Minibinder designs against a TIGR02646 family protein

The target is a TIGR02646 family protein from Gammaproteobacteria.

Target sequence: MQNGFCVYCESVAIKGNGHIEHFFHKGQKTDGSTPYKHLTFNWTNLFGCCGLSSSNTCGHYKDREGKNGPGQYNANDIIKPDIDDPKLFLNFLDTGVIEVKTGLTPHEQKRAEETLRVLNLALLNGARKTQIDIFKQELKELEELSHSLNDDTLQREIDIIKEKVCTQEYQSAVLGALF

Starting binder sequence: QAFNRRGLEDFLRDIESREEAQEYARALIEGARALARRFPPDDPIFKALQSRIAELEAMIASGDPGLPKAIIEFLDFMMTTLMYGPYPWAYPVR

Co-folded model of the target and the binder:
């Protein structure tokens, strides 16, 4: 479930700035085949995604042909949002950078690398960093008060901040970087 | 309309047969049935899904020429109401 956020990057998918994403793209391949046309209305192939046709990340970038897109890729090498947990593949740094986790099998590493490349997620490093910095400041202010709080109260206040993170953009990056 | 769906409308306009549109409608119904099984029968989401399924099934049975538009409207309901509305998570994994 996406709660009004892009399935890939977790930006807000607002009215007029989002689209229905086909994970297995329905269009014709360069060899003339349409191997995924039959999945066009399969629910497990459909997600909410950010952006307009001119966007340079996520679903529109993934499906763009030529030099302005990702080039050739295998759809089975992309992390699939409804079955894969990105925390098992990716580290979210407090710089806003997303890096491939260590200790992955070669196939898992390929999937993590291709996901970051094909969705062009590095373009959003700054946006993720901005959101991380907002919550980093909230945690710093809580730490300054922590000397006057018992452990149960401190944990409750941390949980309140985490709940707030889960209502906003880039929640995976904020949770991963700060919690 | 919560999503830009123009590409799907163009795709459905290019469907050359009633039988092809009916196959797509059945795929969407199958997904909606799988989702409905996650809710108790008295849940508003279960009731809304069953009502929408029945509408598409009737259009398939009658050969209604409005079926391609109805497919888009049902998908828009599923994406808008179930993914971005106040309803609980609809996907099995998430």
């Amino acid at each position: 479930m996406q709660n009004g956020f892009c399935v890939y990057c977790e930006s807000v998918a607002i009215k007029g700035n989002g689209h229905i994403e086909h994970f297995f793209h329905k269009g014709q391949k360069t060899d003339g085949s349409t191997p995924y046309k039959h999945l066009t209305f399969n629910w497990t192939n459909l997600f909410g995604c950010c952006g307009l046709s001119s966007s340079n990340t996520c679903g529109h970038y993934k499906d763009r042909e030529g030099k302005n897109g990702p080039g050739q890729y295998n759809a089975n090498d992309i992390i699939k949002p409804d079955i894969d947990d990105p925390k098992l593949f990716l580290n979210f740094l407090d710089t806003g950078v997303i890096e491939v986790k260590t200790g992955l099998t070669p196939h898992e590493q390929k999937r993590a690398e291709e996901t970051l490349r094909v969705l062009n997620l590095a373009l959003l490093n700054g946006a993720r960093k901005t959101q991380i910095d907002i919550f980093k400041q909230e945690l710093k202010e809580l730490e300054e008060l922590s000397h006057s709080l018992n452990d149960d109260t401190l944990q409750r206040e941390i949980d309140i901040i985490k709940e707030k993170v889960c209502t906003q953009e880039y929640q995976s990056a904020v949770l991963g970087a700060l919690f | 309309q919560a999503f830009n769906r123009r590409g799907l409308e163009d795709f459905l306009r290019d469907i050359e047969s009633r039988e092809e549109a009916q196959e797509y409608a059945r795929a969407l119904i199958e997904g909606a049935r799988a989702l409905a099984r996650r809710f108790p029968p008295d849940d508003p989401i279960f009731k809304a899904l069953q009502s929408r399924i029945a509408e598409l099934e009737a259009m398939i049975a009658s050969g209604d020429p409005g079926l391609p538009k109805a497919i888009i409207e049902f998908l828009d309901f599923m994406m808008t109401t179930l993914m971005y509305g106040p309803y609980p998570w609809a996907y099995p994994v998430r």

All structures and binding effects described here come from computer prediction, not laboratory measurement.

The first mutant changes the binder's loop residue asparagine 4 to aspartate, and its affinity is estimated to be far higher than the starting sequence's. Asn4 rests against target His19, whereas Asp4 only grazes target Gly18. The gain may arise elsewhere, since binder Ala2 now meets target Lys15 and binder Arg94 reaches target Val7 and Glu10. This mutant becomes the parent sequence.

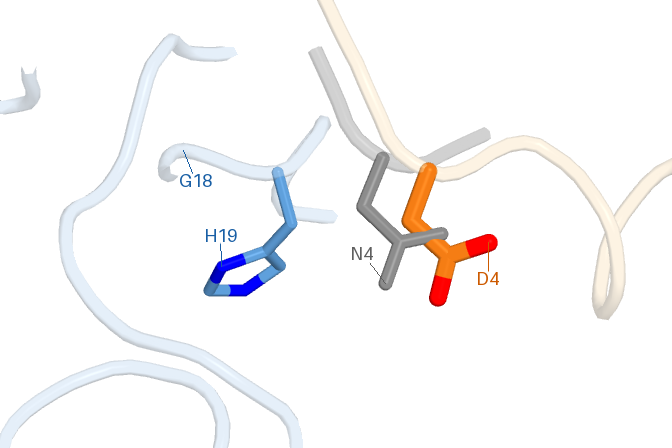
Asparagine 4 to aspartate near target Gly18 and His19, with the old side chain gray, the new one orange and target residues blue. In every panel, a dashed line is a polar contact in that particular model; the description keeps to bonds found in a majority of the models.

For tyrosine 24 to aspartate, in the binder's second helix, predicted affinity is greatly diminished versus the parent sequence. Both side chains touch target Phe41, but the short aspartate lacks tyrosine's hydrogen bond to the backbone of target Lys37. Binder Leu8 and Leu12 also leave Phe41, suggesting that the surrounding packing is disturbed in this sequence.

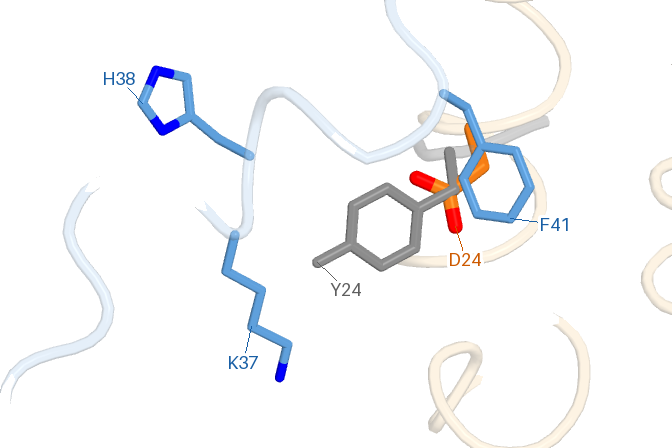
Tyrosine 24 to aspartate, with target Lys37, His38 and Phe41.

With alanine 2 to valine in the binder's opening loop, modelled binding falls. Valine keeps alanine's contact with target Lys15 and its backbone hydrogen bond to target Gly16. Only the distant contact between binder Arg94 and target Glu10 goes, so the local contacts do not explain the drop.

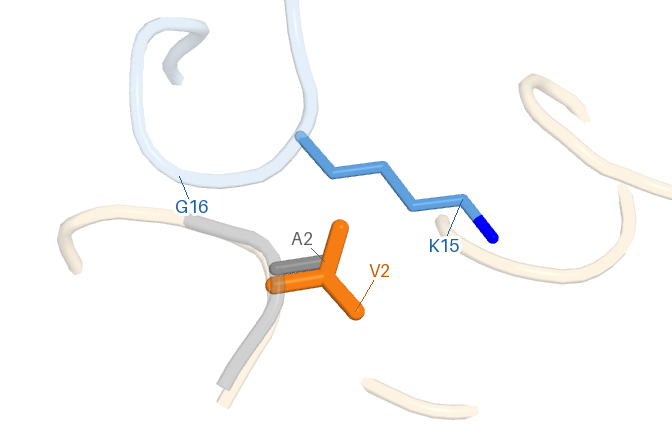
Alanine 2 to valine beside target Lys15 and Gly16.

Changing threonine 80 to tyrosine, in the binder's fourth helix, lowers computed affinity. Threonine hardly reaches target Lys15, while tyrosine lies against it and forms a hydrogen bond. However, binder Arg94 loses its hydrogen bond to target Val7 and its salt bridge with target Glu10, which may outweigh the new contact.

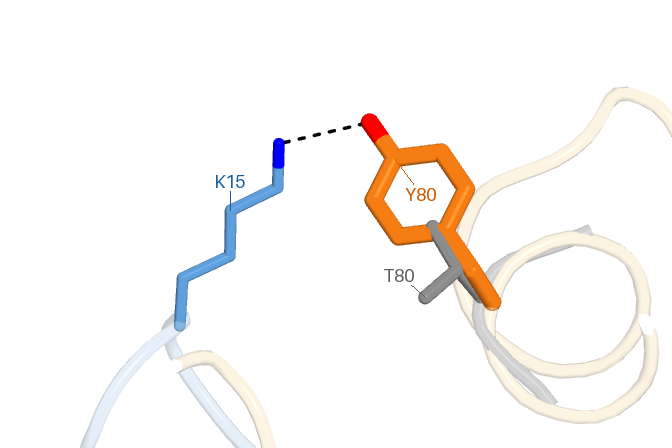
Threonine 80 to tyrosine beside target Lys15.

The affinity of the glycine 31 to phenylalanine mutant is estimated to be far below that of the parent sequence. Gly31, in the binder's second helix, just brushes target Trp43, and the mutant cannot be placed reliably on the target. There is probably no room for a ring where glycine has only a hydrogen.

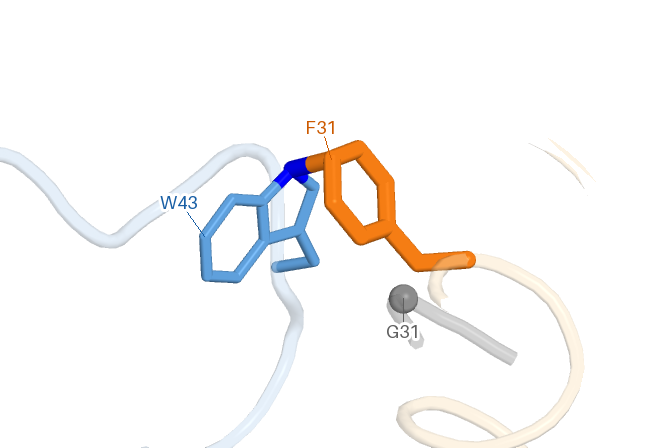
Glycine 31 to phenylalanine near target Trp43.

For tyrosine 91 to phenylalanine, in the binder's tail, predicted affinity is diminished. Tyr91 sits against target Val7 and Phe47 and hydrogen-bonds to the backbone of target Gly48, while Phe91 holds no stable contact. The hydroxyl, the only difference between them, appears to anchor the ring.

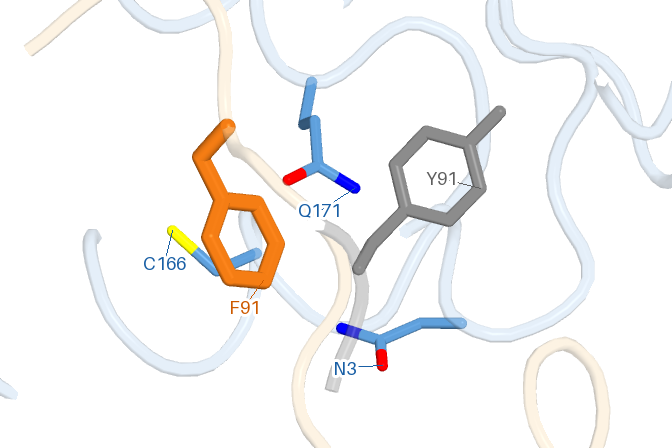
Tyrosine 91 to phenylalanine, with the old binder overlaid on the new pose and target Asn3, Cys166 and Gln171 drawn.

With phenylalanine 3 to lysine in the binder's opening loop, modelled binding falls steeply. Phe3 covers target Gly18, His19 and Ile20. Lysine leaves this patch, only skimming target Leu52 and Ser53, and the binder shifts. A flexible, charged chain seems a poor substitute for a flat, nonpolar ring here.

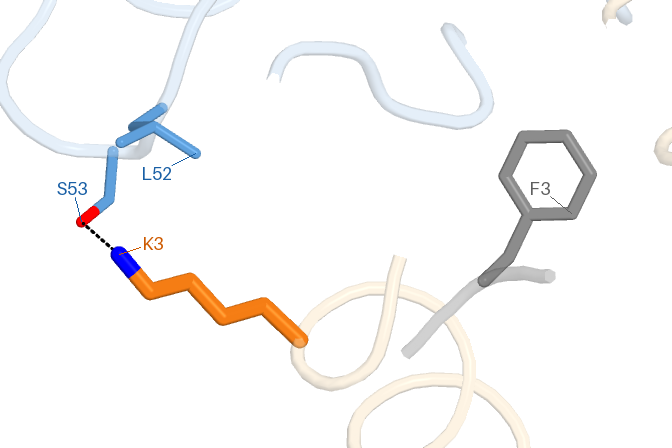
Phenylalanine 3 to lysine, with the old binder overlaid on the new pose and target Leu52 and Ser53 drawn.

With leucine 75 to phenylalanine and tyrosine 91 to lysine together, the binder's computed affinity falls. In the fourth helix, Phe75 keeps leucine's contacts with target Phe41 and Leu46 but misses target Ile20. Lys91 gives up all of tyrosine's contacts and scarcely reaches target Met1. The binder shifts, and the loss cannot be assigned to either edit alone.

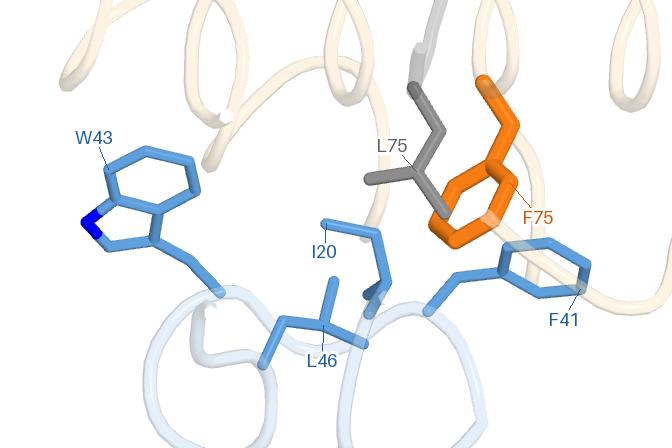
Leucine 75 to phenylalanine among target Ile20, Phe41, Trp43 and Leu46.

A mutant combining phenylalanine 3 to tryptophan with threonine 80 to serine has a lower estimated affinity than the parent sequence. The larger ring keeps target Gly18 through Ile20 and adds target Ala13 through Lys15, while Ser80 hydrogen-bonds to that lysine. Yet the binder moves, and its Ala2 and Tyr84 stop packing against Lys15. The new contacts may simply displace useful ones, though the two edits' effects cannot be separated.

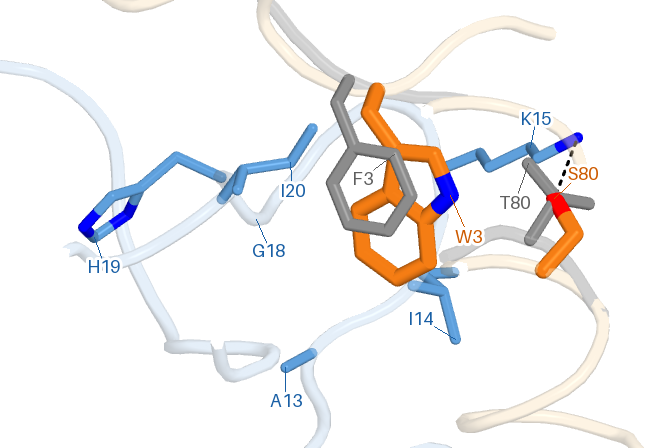
Phenylalanine 3 to tryptophan and threonine 80 to serine, with target Ala13 through Lys15 and Gly18 through Ile20.

For alanine 2 to glutamate, predicted affinity is sharply diminished. An acid might seem suited to target Lys15, but no salt bridge forms. Glu2 makes only glancing contact with that lysine and target Gly16, and alanine's backbone hydrogen bond is gone, which may loosen the loop.

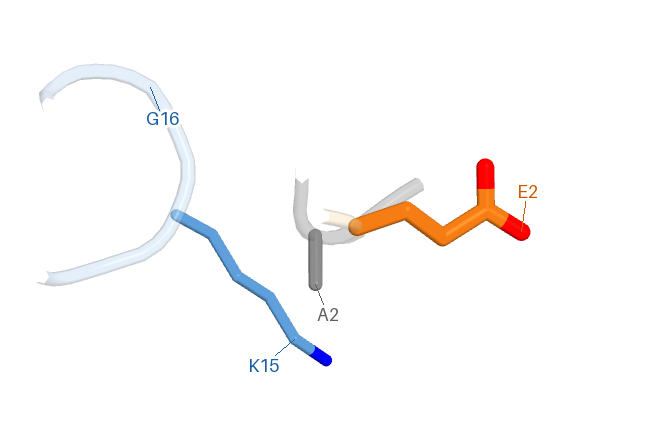
Alanine 2 to glutamate near target Lys15 and Gly16.

With phenylalanine 11 to tyrosine in the binder's first helix, modelled binding falls a long way. Phe11 touches target Lys26, Lys37, Thr40 and Phe41; tyrosine exchanges Lys37 for target Ile20 and His22. The binder shifts and its Leu8 and Leu12 leave Phe41, perhaps because the added hydroxyl is hard to accommodate.

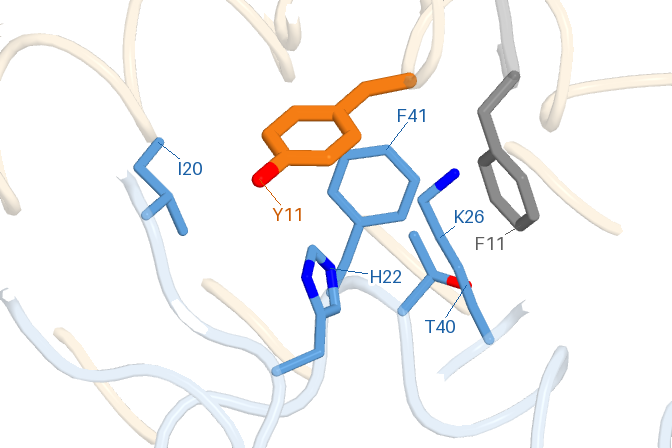
Phenylalanine 11 to tyrosine, with the old binder overlaid on the new pose and target Ile20, His22, Lys26, Thr40 and Phe41 drawn.

With tyrosine 84 to phenylalanine in the fourth helix, the binder's computed affinity drops markedly. Tyr84 spans target Asn3, Gly4 and Ala13 through Lys15, hydrogen-bonding to the Ala13 backbone. Phenylalanine keeps only target Gly4 and Ile14, so the hydroxyl probably holds the ring across this surface.

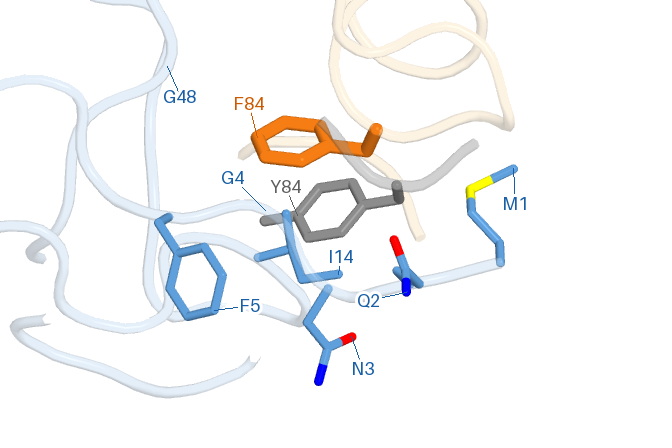
Tyrosine 84 to phenylalanine, with target Met1 through Phe5, Ile14 and Gly48.

The tyrosine 24 to leucine mutant's affinity is estimated to be much lower than that of the parent sequence. Leucine cannot supply tyrosine's hydrogen bond to the target Lys37 backbone, and no dependable binding arrangement emerges. Being nonpolar beside target Phe41 is apparently not enough.

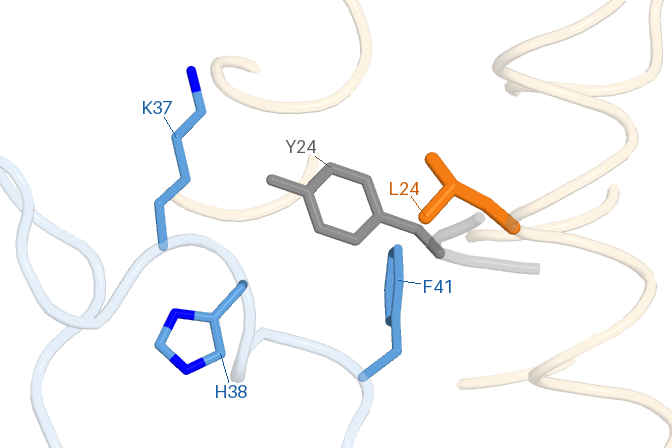
Tyrosine 24 to leucine, with target Lys37, His38 and Phe41.

For phenylalanine 3 to methionine, predicted affinity is heavily diminished. The mutant has no trustworthy placement on the target, so its contacts cannot be compared. Methionine is nonpolar but flexible, suggesting that target Gly18 through Ile20 favor the shape of the phenyl ring as well as its hydrophobicity.

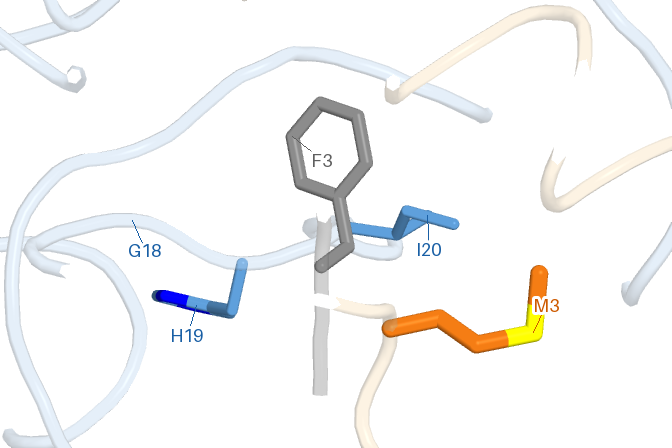
Phenylalanine 3 to methionine beside target Gly18, His19 and Ile20.

With phenylalanine 11 to leucine in place, modelled binding rises. Leucine keeps target Lys26 and Phe41 but gives up target Lys37 and Thr40. Binder Ile15 and Ile72 now meet Phe41 in place of binder Leu8 and Leu12, so the smaller side chain may allow a better fit around that ring. This mutant becomes the parent sequence, carrying Asp4 and Leu11.

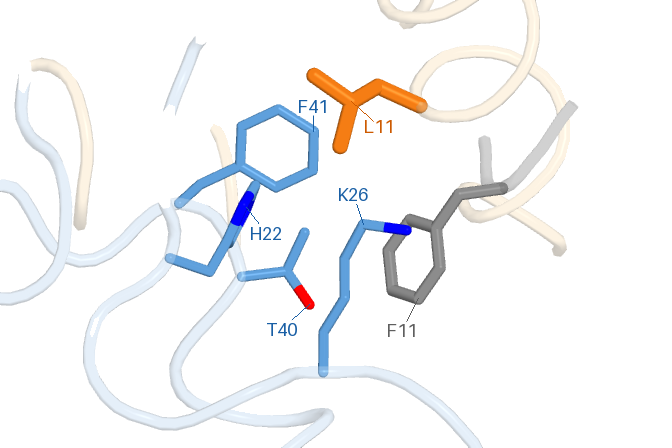
Phenylalanine 11 to leucine, with the old binder overlaid on the new pose and target His22, Lys26, Thr40 and Phe41 drawn.

With alanine 2 to leucine, the binder's computed affinity falls sharply. In this parent sequence, Ala2 forms backbone hydrogen bonds with target Gly16 and Gly18. Leu2 loses both and merely brushes target Ile14, while binder Phe3 slips off Gly18. The loop seems to sit less snugly in this mutant.

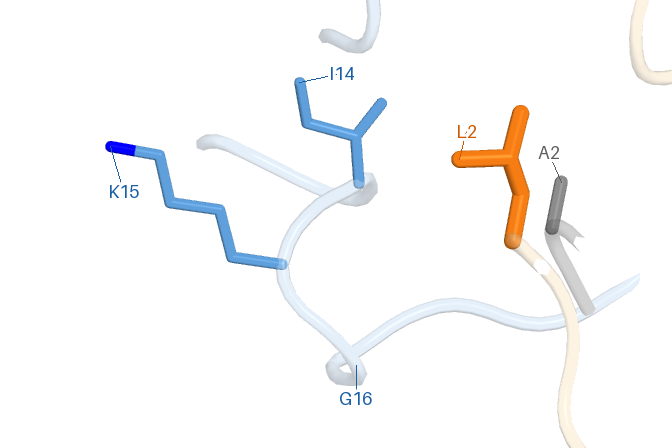
Alanine 2 to leucine near target Ile14, Lys15 and Gly16.

A mutant pairing alanine 2 to leucine with tyrosine 24 to aspartate has a higher estimated affinity than the parent sequence. Leu2 again lacks alanine's hydrogen bonds, only grazing target Gly16. Asp24 keeps tyrosine's contact with target Phe41, binder Ala27 joins it there, and binder Arg6 gains a hydrogen bond to target Ser53.

Each edit is strongly unfavorable when made alone, although Asp24 is tried alone only alongside binder Phe11. In the Leu11 parent sequence, Tyr24 already lacks its hydrogen bond to target Lys37, so replacing it may cost less. The contacts do not fully explain the reversal. Both edits enter the parent sequence.

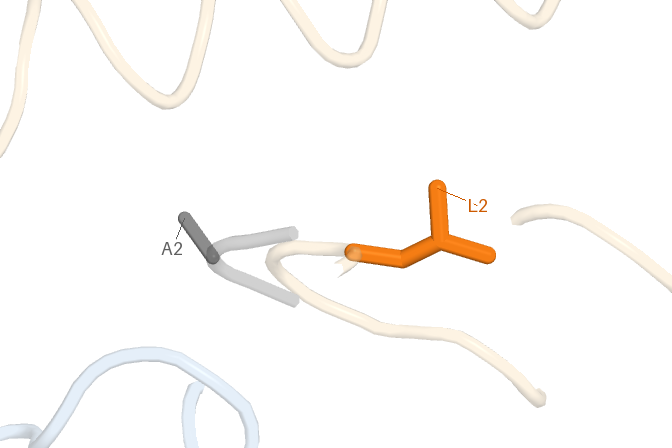
Alanine 2 to leucine, with the old binder overlaid on the new pose and no target residue near enough to draw.

For alanine 34 to arginine, in the binder's second helix, predicted affinity is greatly diminished. Alanine has no consistent target contact, and arginine only just reaches target Thr44. Binder Gln1, Phe3 and Asp4 lose contacts with target Gly16, Gly48 and His19, respectively. The long, charged side chain may disturb the fit while adding little itself.

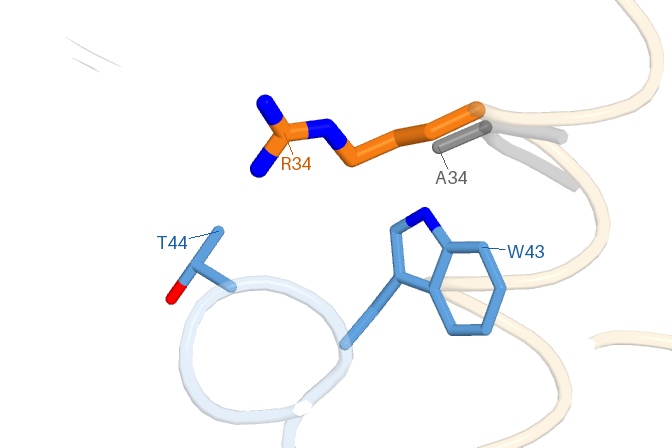
Alanine 34 to arginine near target Trp43 and Thr44.

The best design overall carries alanine 2 to leucine, asparagine 4 to aspartate, phenylalanine 11 to leucine and tyrosine 24 to aspartate. Its interface is modelled with confidence, and its predicted affinity is far above the starting sequence's.

Final binder sequence: QLFDRRGLEDLLRDIESREEAQEDARALIEGARALARRFPPDDPIFKALQSRIAELEAMIASGDPGLPKAIIEFLDFMMTTLMYGPYPWAYPVR

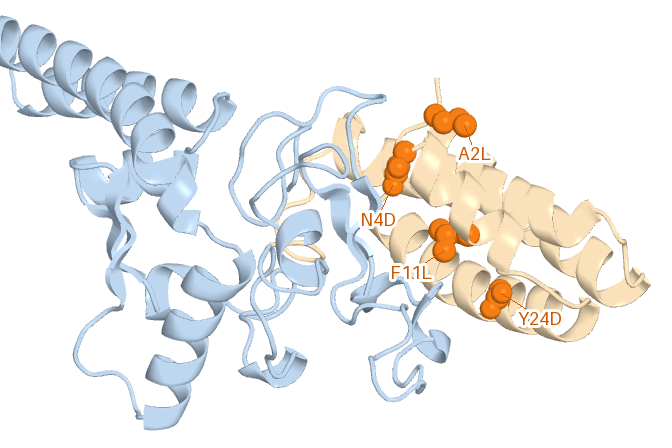
The final complex, with the target pale blue, the binder pale orange and the changed side chains as orange spheres.

The predictions favor a largely nonpolar binder face over target Ile20, Phe41 and Trp43, supplied by Leu11, Ile15, Leu35, Ile71, Ile72, Leu75, Met78 and Met79, of which only positions 11 and 75 are varied here. At binder position 11, leucine is preferred to either ring tried. Along target Gly18 through Ile20, the binder does best with phenylalanine at position 3 and aspartate at 4. Tyrosine is favored at binder positions 84 and 91, probably for hydrogen bonds to the target backbone, although Tyr91 is not among the final design's contacts. Polar links join binder Arg6, Glu20 and Arg94 to target Ser53, Lys37 and Glu10, respectively.

The predictions disfavor replacing binder Phe3, removing either of those tyrosine hydroxyls, and adding bulk at binder positions 31, 34 or 80. Binder positions 2 and 24 depend on context: leucine and aspartate there are favored only as a pair, alongside Asp4 and Leu11.